# Fitting an antibody to a ribosomal protein acetyltransferase

The starting design is an antibody Fv that sits against the [ribosomal protein bS18]-alanine N-acetyltransferase of Endomicrobiia, mainly through its heavy-chain loops. All structures and binding effects described here are computed predictions rather than measurements.

Target: MKLADFSRKYLNDIIEIEKLSFERPWTQDMFIASASNKKVNFKVALENGAVAGYCLYWIIAGETEILNIAVCPLRRRRSYAKAMLADVITKSQKENSKAVFLDVRSDNEAAKKLYFSAGFEQIGVRKKYYKNKDALLLRKNLQ

Starting design: VH: QVQLVQSGAEVKKPGASVKVSCKASGYRFANYIIHWVRQAPGQGLEWMGYIFMLGDVAKYNEKFRGKATMTSDTSASTAYMELSSLRSDDTAVYYCARGTRDPGSFDYWGQGTTVTVSS VL: DIVMTQSPSTLSASVGDRVTITCKASQDIDDYLAWYQQKPGKAPKLLISDADNLESGVPSRFSGSGSGTEFTLTISSLQPDDFATYFCQQTYDGTSTFGQGTKLEIK

The two are predicted to dock like this:
Amino acid sequence: MKLADFSRKYLNDIIEIEKLSFERPWTQDMFIASASNKKVNFKVALENGAVAGYCLYWIIAGETEILNIAVCPLRRRRSYAKAMLADVITKSQKENSKAVFLDVRSDNEAAKKLYFSAGFEQIGVRKKYYKNKDALLLRKNLQ
Amino acid sequence: QVQLVQSGAEVKKPGASVKVSCKASGYRFANYIIHWVRQAPGQGLEWMGYIFMLGDVAKYNEKFRGKATMTSDTSASTAYMELSSLRSDDTAVYYCARGTRDPGSFDYWGQGTTVTVSS
Amino acid sequence: DIVMTQSPSTLSASVGDRVTITCKASQDIDDYLAWYQQKPGKAPKLLISDADNLESGVPSRFSGSGSGTEFTLTISSLQPDDFATYFCQQTYDGTSTFGQGTKLEIK
Repeated sequence: MKLADFSRKYLNDIIEIEKLSFERPWTQDMFIASASNKKVNFKVALENGAVAGYCLYWIIAGETEILNIAVCPLRRRRSYAKAMLADVITKSQKENSKAVFLDVRSDNEAAKKLYFSAGFEQIGVRKKYYKNKDALLLRKNLQ
Repeated sequence: QVQLVQSGAEVKKPGASVKVSCKASGYRFANYIIHWVRQAPGQGLEWMGYIFMLGDVAKYNEKFRGKATMTSDTSASTAYMELSSLRSDDTAVYYCARGTRDPGSFDYWGQGTTVTVSS
Repeated sequence: DIVMTQSPSTLSASVGDRVTITCKASQDIDDYLAWYQQKPGKAPKLLISDADNLESGVPSRFSGSGSGTEFTLTISSLQPDDFATYFCQQTYDGTSTFGQGTKLEIK
């Protein structure tokens, strides 16, 4: 497993994972625009050259926000999400970020367990952010 | 808490342009789309389009293509909507709004910016 | 283009009345419909998403129903605070469309 920077050769696979992961997936243009934004860190998890997942995040005003994160359903292993999350935390520490923020579906027990074990705590709820499901807002303090 | 704060009221002459801002604050989720909605005096709500705030990817209601230009400043968490070649029938309140990821209803609205175009 | 048509355009009613506002879509939009309340000088407020899901903090006298092409907003017992204009919105595709609005006037 390897973390790489985004390249357009991964785009079609990223779009497929996005469609499988979200009811309203980001469009191709949104991914391309995000990749061109100098503030956005766009990482791709690869297994034997195949896309296993991706993560977009940025660090603004001393806070880190995970903008989008997904793991391919056919390759779902906790190690892929853990590796991408470790990259976010490491980069955030190097940039003196105070905290990392993300959201997670309230019914995604596997992801919640991963984030809580990584030191994230729930600080809010966005009601019905997903169809018929809430989003839990999570924060990891880096101090 | 999420807030959308818009720039103040504007009075313009016909032929001028105006640029309305919408600053988003608070934690935001993966849906970084800001919608623009206009409401002429005594009239209903009219969707103008949206901007994807991580880059200048916009979608326009065809009625406003060429009239409105939607942009963003990602580092300032601010969306902009510029109206060109103003006419008196461009007088309206202009709202920015944030949609949910799914189904895309607008759960947070800016306070509105009144643009008055008078000769 | 999905056209949303509300009826009636204006509705006069008394406190305590049960009122119903109808919204028709020009094509099947499943349950992708939202309802908003707007008071004069204020931004719209989301009342209902997904046709029948009442938003947090919205009084239980408000309810929504419908799917496909025909939807209703019901206020079971009209209160003075309910004087406002109501809009439906399709959320089916990436091009949101609002109904023309229903002005609810309290006698």

Binder residues carry H: or L: for the heavy or light chain, and target residues have no prefix. Numbering is sequential along each chain.

CDR-H1 lies across E65, L67 and F101, while CDR-H2 covers the hydrophobic W26, M30 and W58. CDR-H3 and the light chain meet the loops bearing R24 and K128 to K131. Each step makes a few swaps in the parent sequence, the best design so far, and is compared with it.

## CDR-H2 and its neighbours

What follows from A to G at position H:30, L to A at H:54 and V to L at H:57?

Predicted affinity is higher, and this becomes the parent sequence. H:A54 gives up W26 and L67 but keeps W58 and its backbone hydrogen bond to N37. The longer H:L57 reaches M30 as well as D29, while H:30 stays peripheral. The loop may fit better with its bulk redistributed.

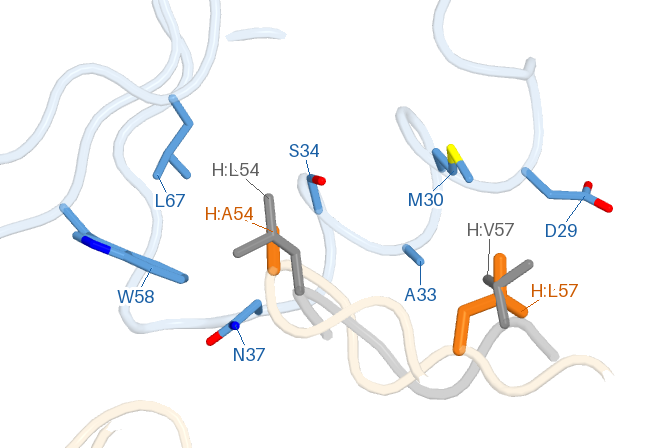
L to A at H:54 and V to L at H:57, with old side chains gray, new ones orange and target residues, including M30 and W58, blue. The close-ups each come from a single predicted structure, whose polar contacts are dashed; a bond that most other predictions lack is treated as absent in the text.

How does the design respond to M to G at position H:53 with Y to S at L:32?

The pair is predicted to diminish binding greatly and is dropped. In the parent sequence, H:M53 grazes N37 and W58, and L:Y32 rests against R24. The variant cannot be placed reliably, so its contacts offer no explanation.

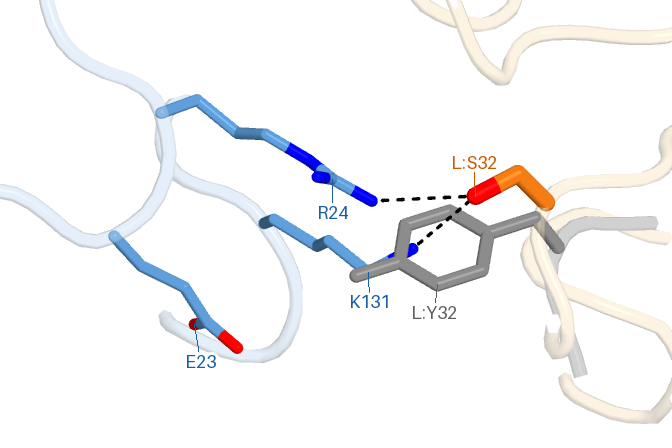
Y to S at L:32, beside E23, R24 and K131.

## CDR-H3 and the charged loops

What happens with R to G at position H:101 and D to S at H:107?

Predicted affinity is far lower, so the parent sequence stays. H:R101 had paired with E18 and lain against F22, Y129 and Y130, while H:D107 had paired with R126. Neither replacement holds a contact, and the binder shifts, suggesting that one or both helped anchor it.

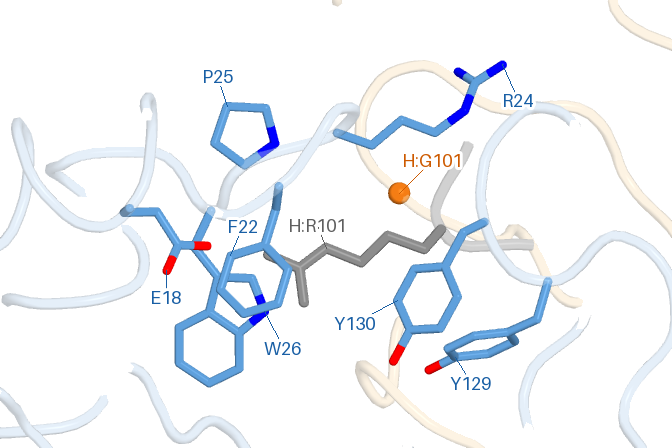
R to G at H:101, among E18, F22, Y129 and Y130.

What comes of P to M at position H:103 with E to R at L:55?

This step is predicted to boost binding and is kept. Both old residues only brushed the target. H:M103 meets K131 and hydrogen-bonds to R24 through its backbone, while L:R55 bonds to the backbone of K127 and K128. Nearby, H:D102 switches its salt bridge from R24 to R105 and escapes the like charge of E23, which may also help.

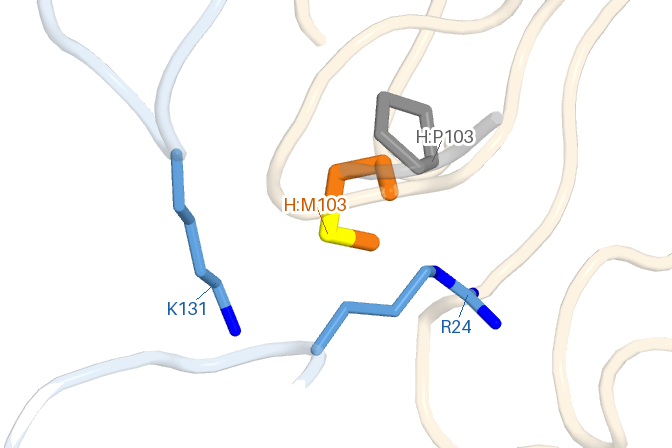
P to M at H:103, near R24 and K131.

## CDR-H1 and the strand around E65

Where do Y to S at position H:32 and G to P at H:104 lead?

Predicted affinity is about the same, and neither swap is kept. Serine loses the tyrosine's hydrogen bond to E65 and its contact with W58 and L67. Proline settles against R24, and the backbone of H:F29 and H:G30 now bonds to E65, perhaps compensating.

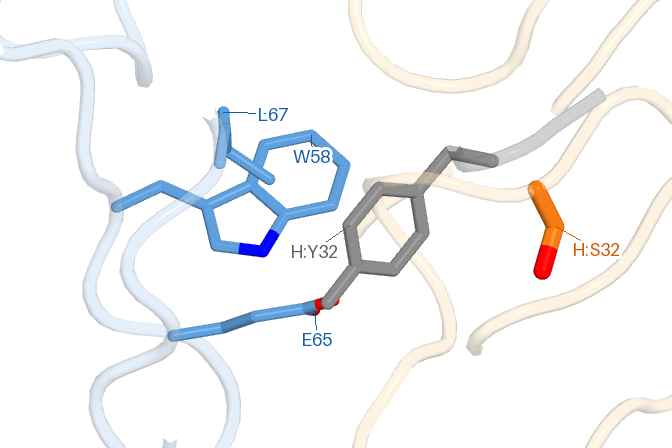
Y to S at H:32, beside W58, E65 and L67.

What about Y to D at position H:27 and F to R at H:29?

Predicted binding hardly changes, and the parent sequence stands. Both aromatic rings had touched L137. Aspartate loses that contact, but the long arginine spans L137, F101 and E65, in what looks like an even exchange.

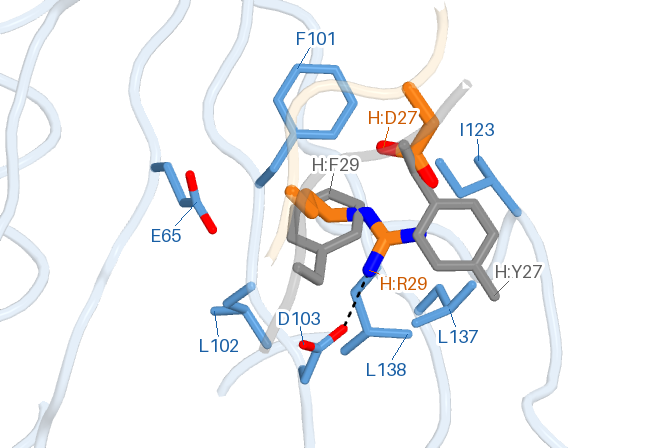
Y to D at H:27 and F to R at H:29, near E65, F101 and L137.

How do R to G at position H:28, G to P at H:104 and R to Q at L:55 combine?

They leave predicted affinity roughly level and are set aside. H:28 loses salt bridges to E63 and E65, and L:55 releases K127 and K128. Proline again meets R24, and framework residue H:T74 gains N37 and K39, possibly offsetting those losses.

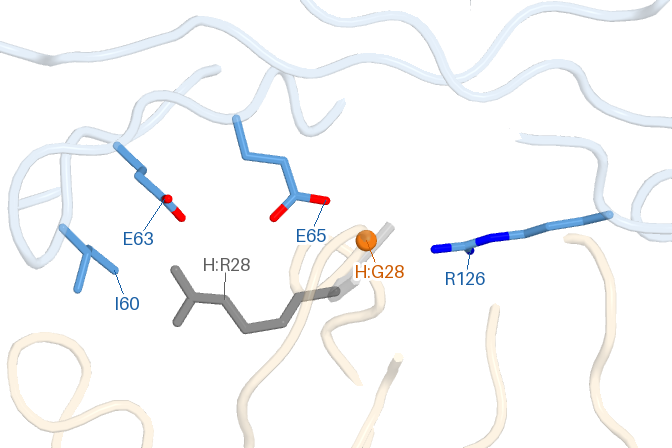
R to G at H:28, beside E63 and E65.

## Around R24

What is the effect of D to W at position H:102 with R to Q at L:55?

Predicted affinity is lower, and the swaps are discarded. Tryptophan lies against R24, P25, Y129 and Y130 but cannot replace the aspartate's salt bridge to R105. Glutamine again loses K127 and K128. Because that swap was tolerated in the previous step, tryptophan is the likelier cause, though it is not tested alone.

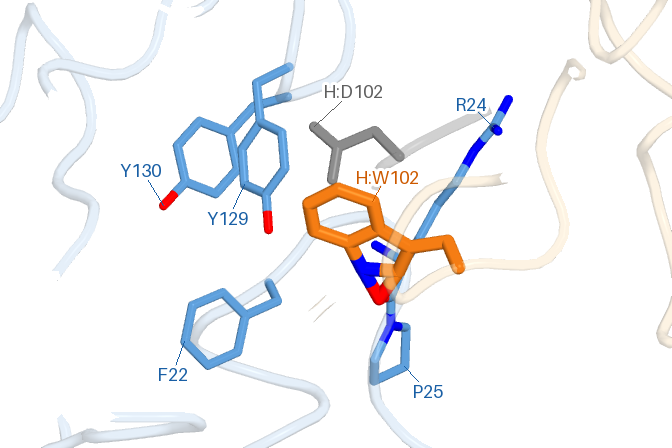
D to W at H:102 near R24, P25 and Y130, with the old binder laid onto the new pose.

What results from M to I at position H:53, G to P at H:104 and Y to E at L:32?

Together they are predicted to boost binding, and all carry forward. Each replaces a glancing contact: H:I53 nestles against W58, H:P104 meets R24, and L:E32 forms salt bridges with R24 and K131. Proline appeared earlier without a net gain, so the charge pairing or the isoleucine may matter more.

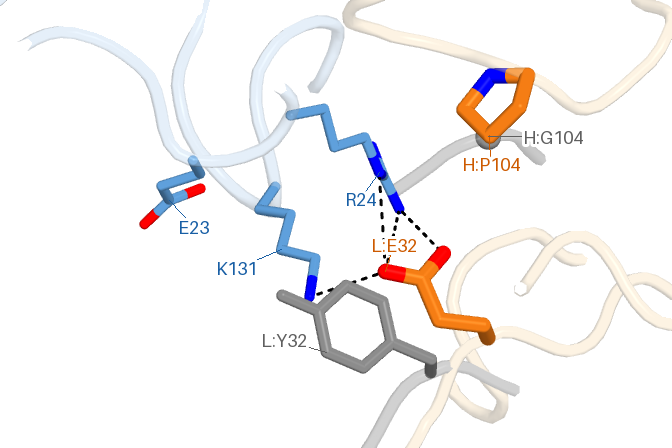
Y to E at L:32 and G to P at H:104, around R24 and K131.

## From R126 to K131

How do Y to F at position H:32 and D to E at H:56 fare?

Predicted affinity is higher, giving a new parent sequence. H:Y32 had by now moved to hydrogen-bond with R126, whereas phenylalanine, lacking the hydroxyl, has no stable partner. H:56 stays on the fringe near N37. These contacts do not explain the gain, although H:R28 picks up a salt bridge to E65.

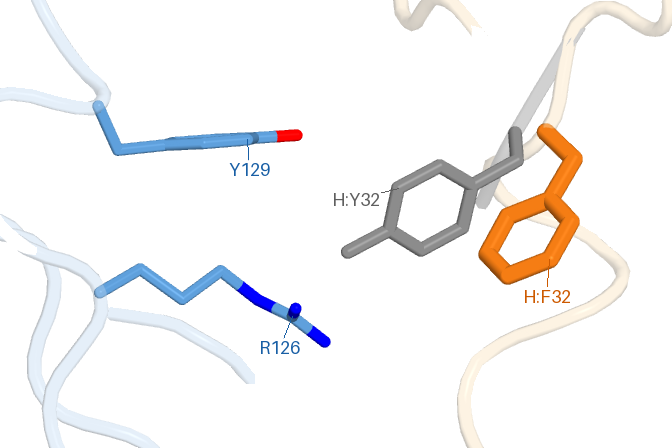
Y to F at H:32, near R126 and Y129.

What do G to S at position H:99 and N to I at L:53 bring?

The swaps are predicted to boost binding and are retained. H:99 has no lasting target contact either way, but L:I53 touches K131 as well as K128, plausibly suiting the lysines' hydrocarbon stems. Elsewhere, H:F32 meets R126, and H:R98 and H:D107 gain hydrogen bonds to Y129.

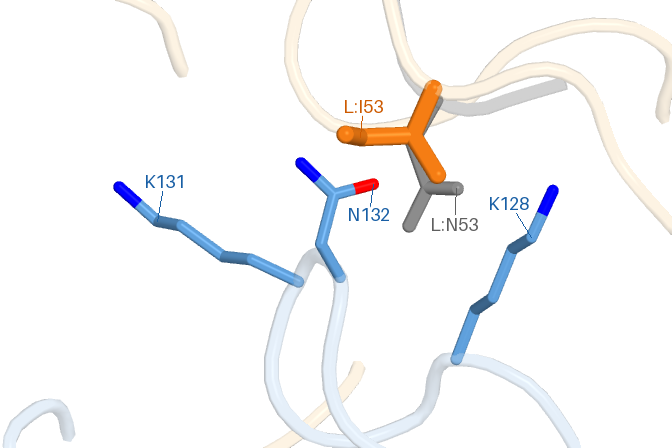
N to I at L:53, beside K128, K131 and N132.

## The heavy-chain loops across the site

What changes with N to I at position H:31 and D to S at L:93?

Predicted affinity holds about steady, so the parent sequence remains. Isoleucine trades a side-chain hydrogen bond to E65 for contact with L67, while the backbone bond to E65 survives. L:93 engages the target in neither form.

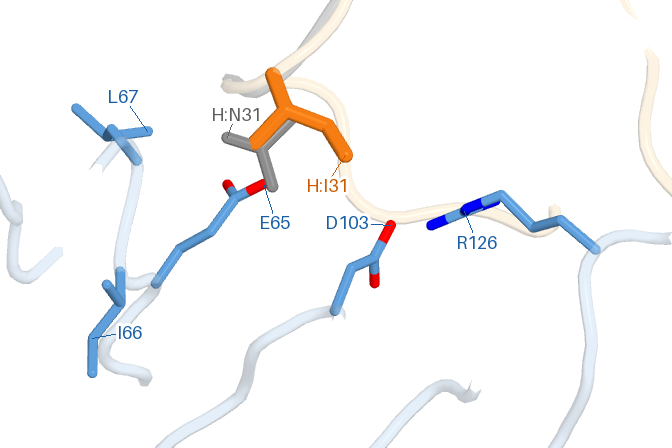
N to I at H:31, near E65 and L67.

And N to D at position H:31 with A to W at H:54?

Predicted affinity is much lower, and both are dropped. H:D31 leaves E65 for W26, perhaps repelled by the like charge. H:W54 keeps N37 and L67 and adds W58, but H:I53 loses W58, which suggests crowding. Either swap could be responsible.

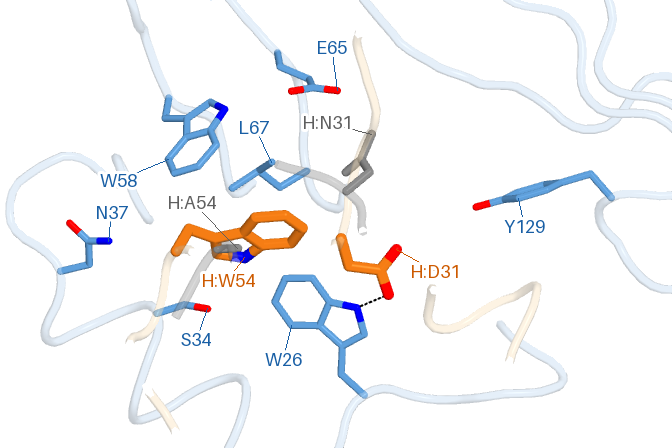
N to D at H:31 and A to W at H:54, among W26, W58 and E65.

How does F to M at position H:52 with L to I at L:54 compare?

It is predicted to diminish binding and is not adopted. H:52 still touches W26 and M30, and the L:54 backbone still bonds to K128. The unchanged partners leave the cause unclear, though a rigid ring may fit this patch better than flexible methionine.

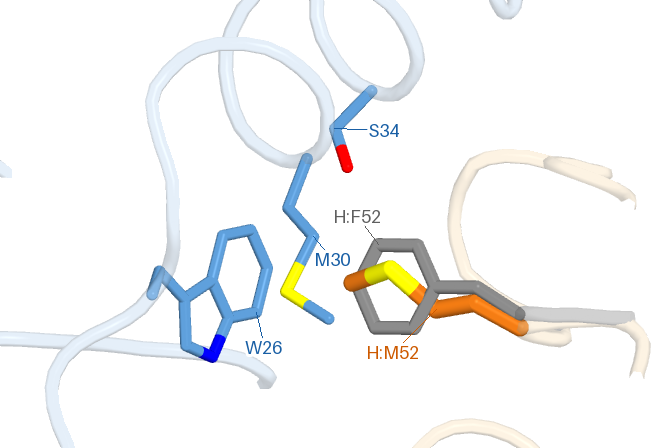
F to M at H:52, beside W26 and M30.

What follows M to V at position H:103, P to Y at H:104 and D to I at H:107?

Predicted affinity is far lower, leaving the parent sequence in place. H:103 moves from Y129 to Y130 and K131, while H:104 stays on R24. Isoleucine cannot make the aspartate's hydrogen bond to Y129, so a looser hold on that tyrosine is a plausible cause.

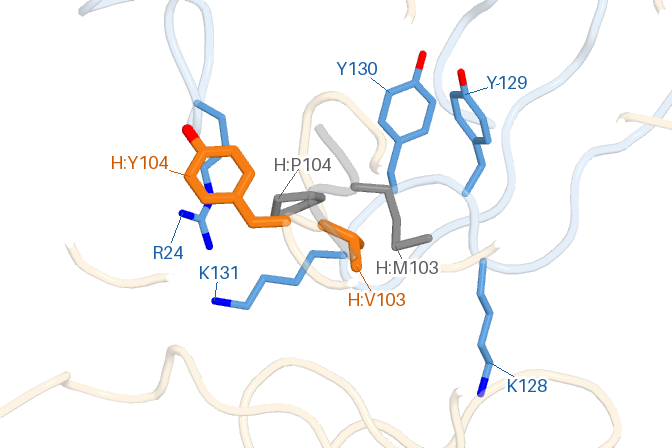
M to V at H:103 and P to Y at H:104, near R24, Y129 and K131.

What do F to R at position H:52 and G to A at H:55 do?

They are predicted to diminish binding sharply and are rejected. H:A55 makes closer contact with A33, but H:R52 loses W26 and keeps only M30. A charge probably suits this hydrophobic patch poorly. H:R98 and H:D107 also lose their hydrogen bonds to Y129.

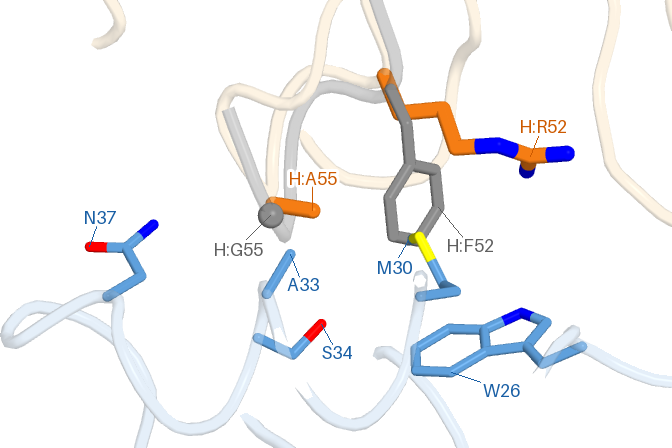
F to R at H:52 and G to A at H:55, near W26, M30 and A33.

## The whole interface

The best design is the parent sequence formed when H:S99 and L:I53 join the earlier retained swaps. Its predicted affinity is far higher than the starting design's, and its interface is modelled with confidence.

Final design: VH: QVQLVQSGAEVKKPGASVKVSCKASGYRFGNFIIHWVRQAPGQGLEWMGYIFIAGELAKYNEKFRGKATMTSDTSASTAYMELSSLRSDDTAVYYCARSTRDMPSFDYWGQGTTVTVSS VL: DIVMTQSPSTLSASVGDRVTITCKASQDIDDELAWYQQKPGKAPKLLISDADILRSGVPSRFSGSGSGTEFTLTISSLQPDDFATYFCQQTYDGTSTFGQGTKLEIK

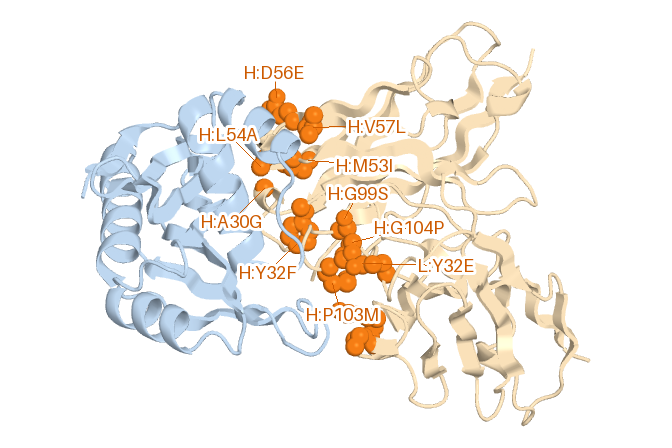
The final complex, with the target pale blue, the binder pale orange and side chains that differ from the start as orange spheres.

Since swaps always come in groups, preferences at single positions are inferences. Over W26, M30 and W58, the predictions favor a hydrophobic CDR-H2: aromatic H:F52, aliphatic H:I53 and H:L57, and small H:A54. Facing R24 and K131, they favor the acidic L:D31, L:E32 and L:D50, with nonpolar L:I53 against K128 and K131. Around Y129 and Y130, they favor hydrophobic H:F32 and H:M103 alongside acidic H:D102 and H:D107, with the long H:R101 retained against W26.

CDR-H1 holds E65 partly through its backbone and tolerates more variety. The predictions argue against combinations that put charge at H:52, a bulky ring at H:54 or H:102, or an acid at H:31, and against those that strip the side chains from H:53, H:101 or L:32 or remove the aspartate at H:107.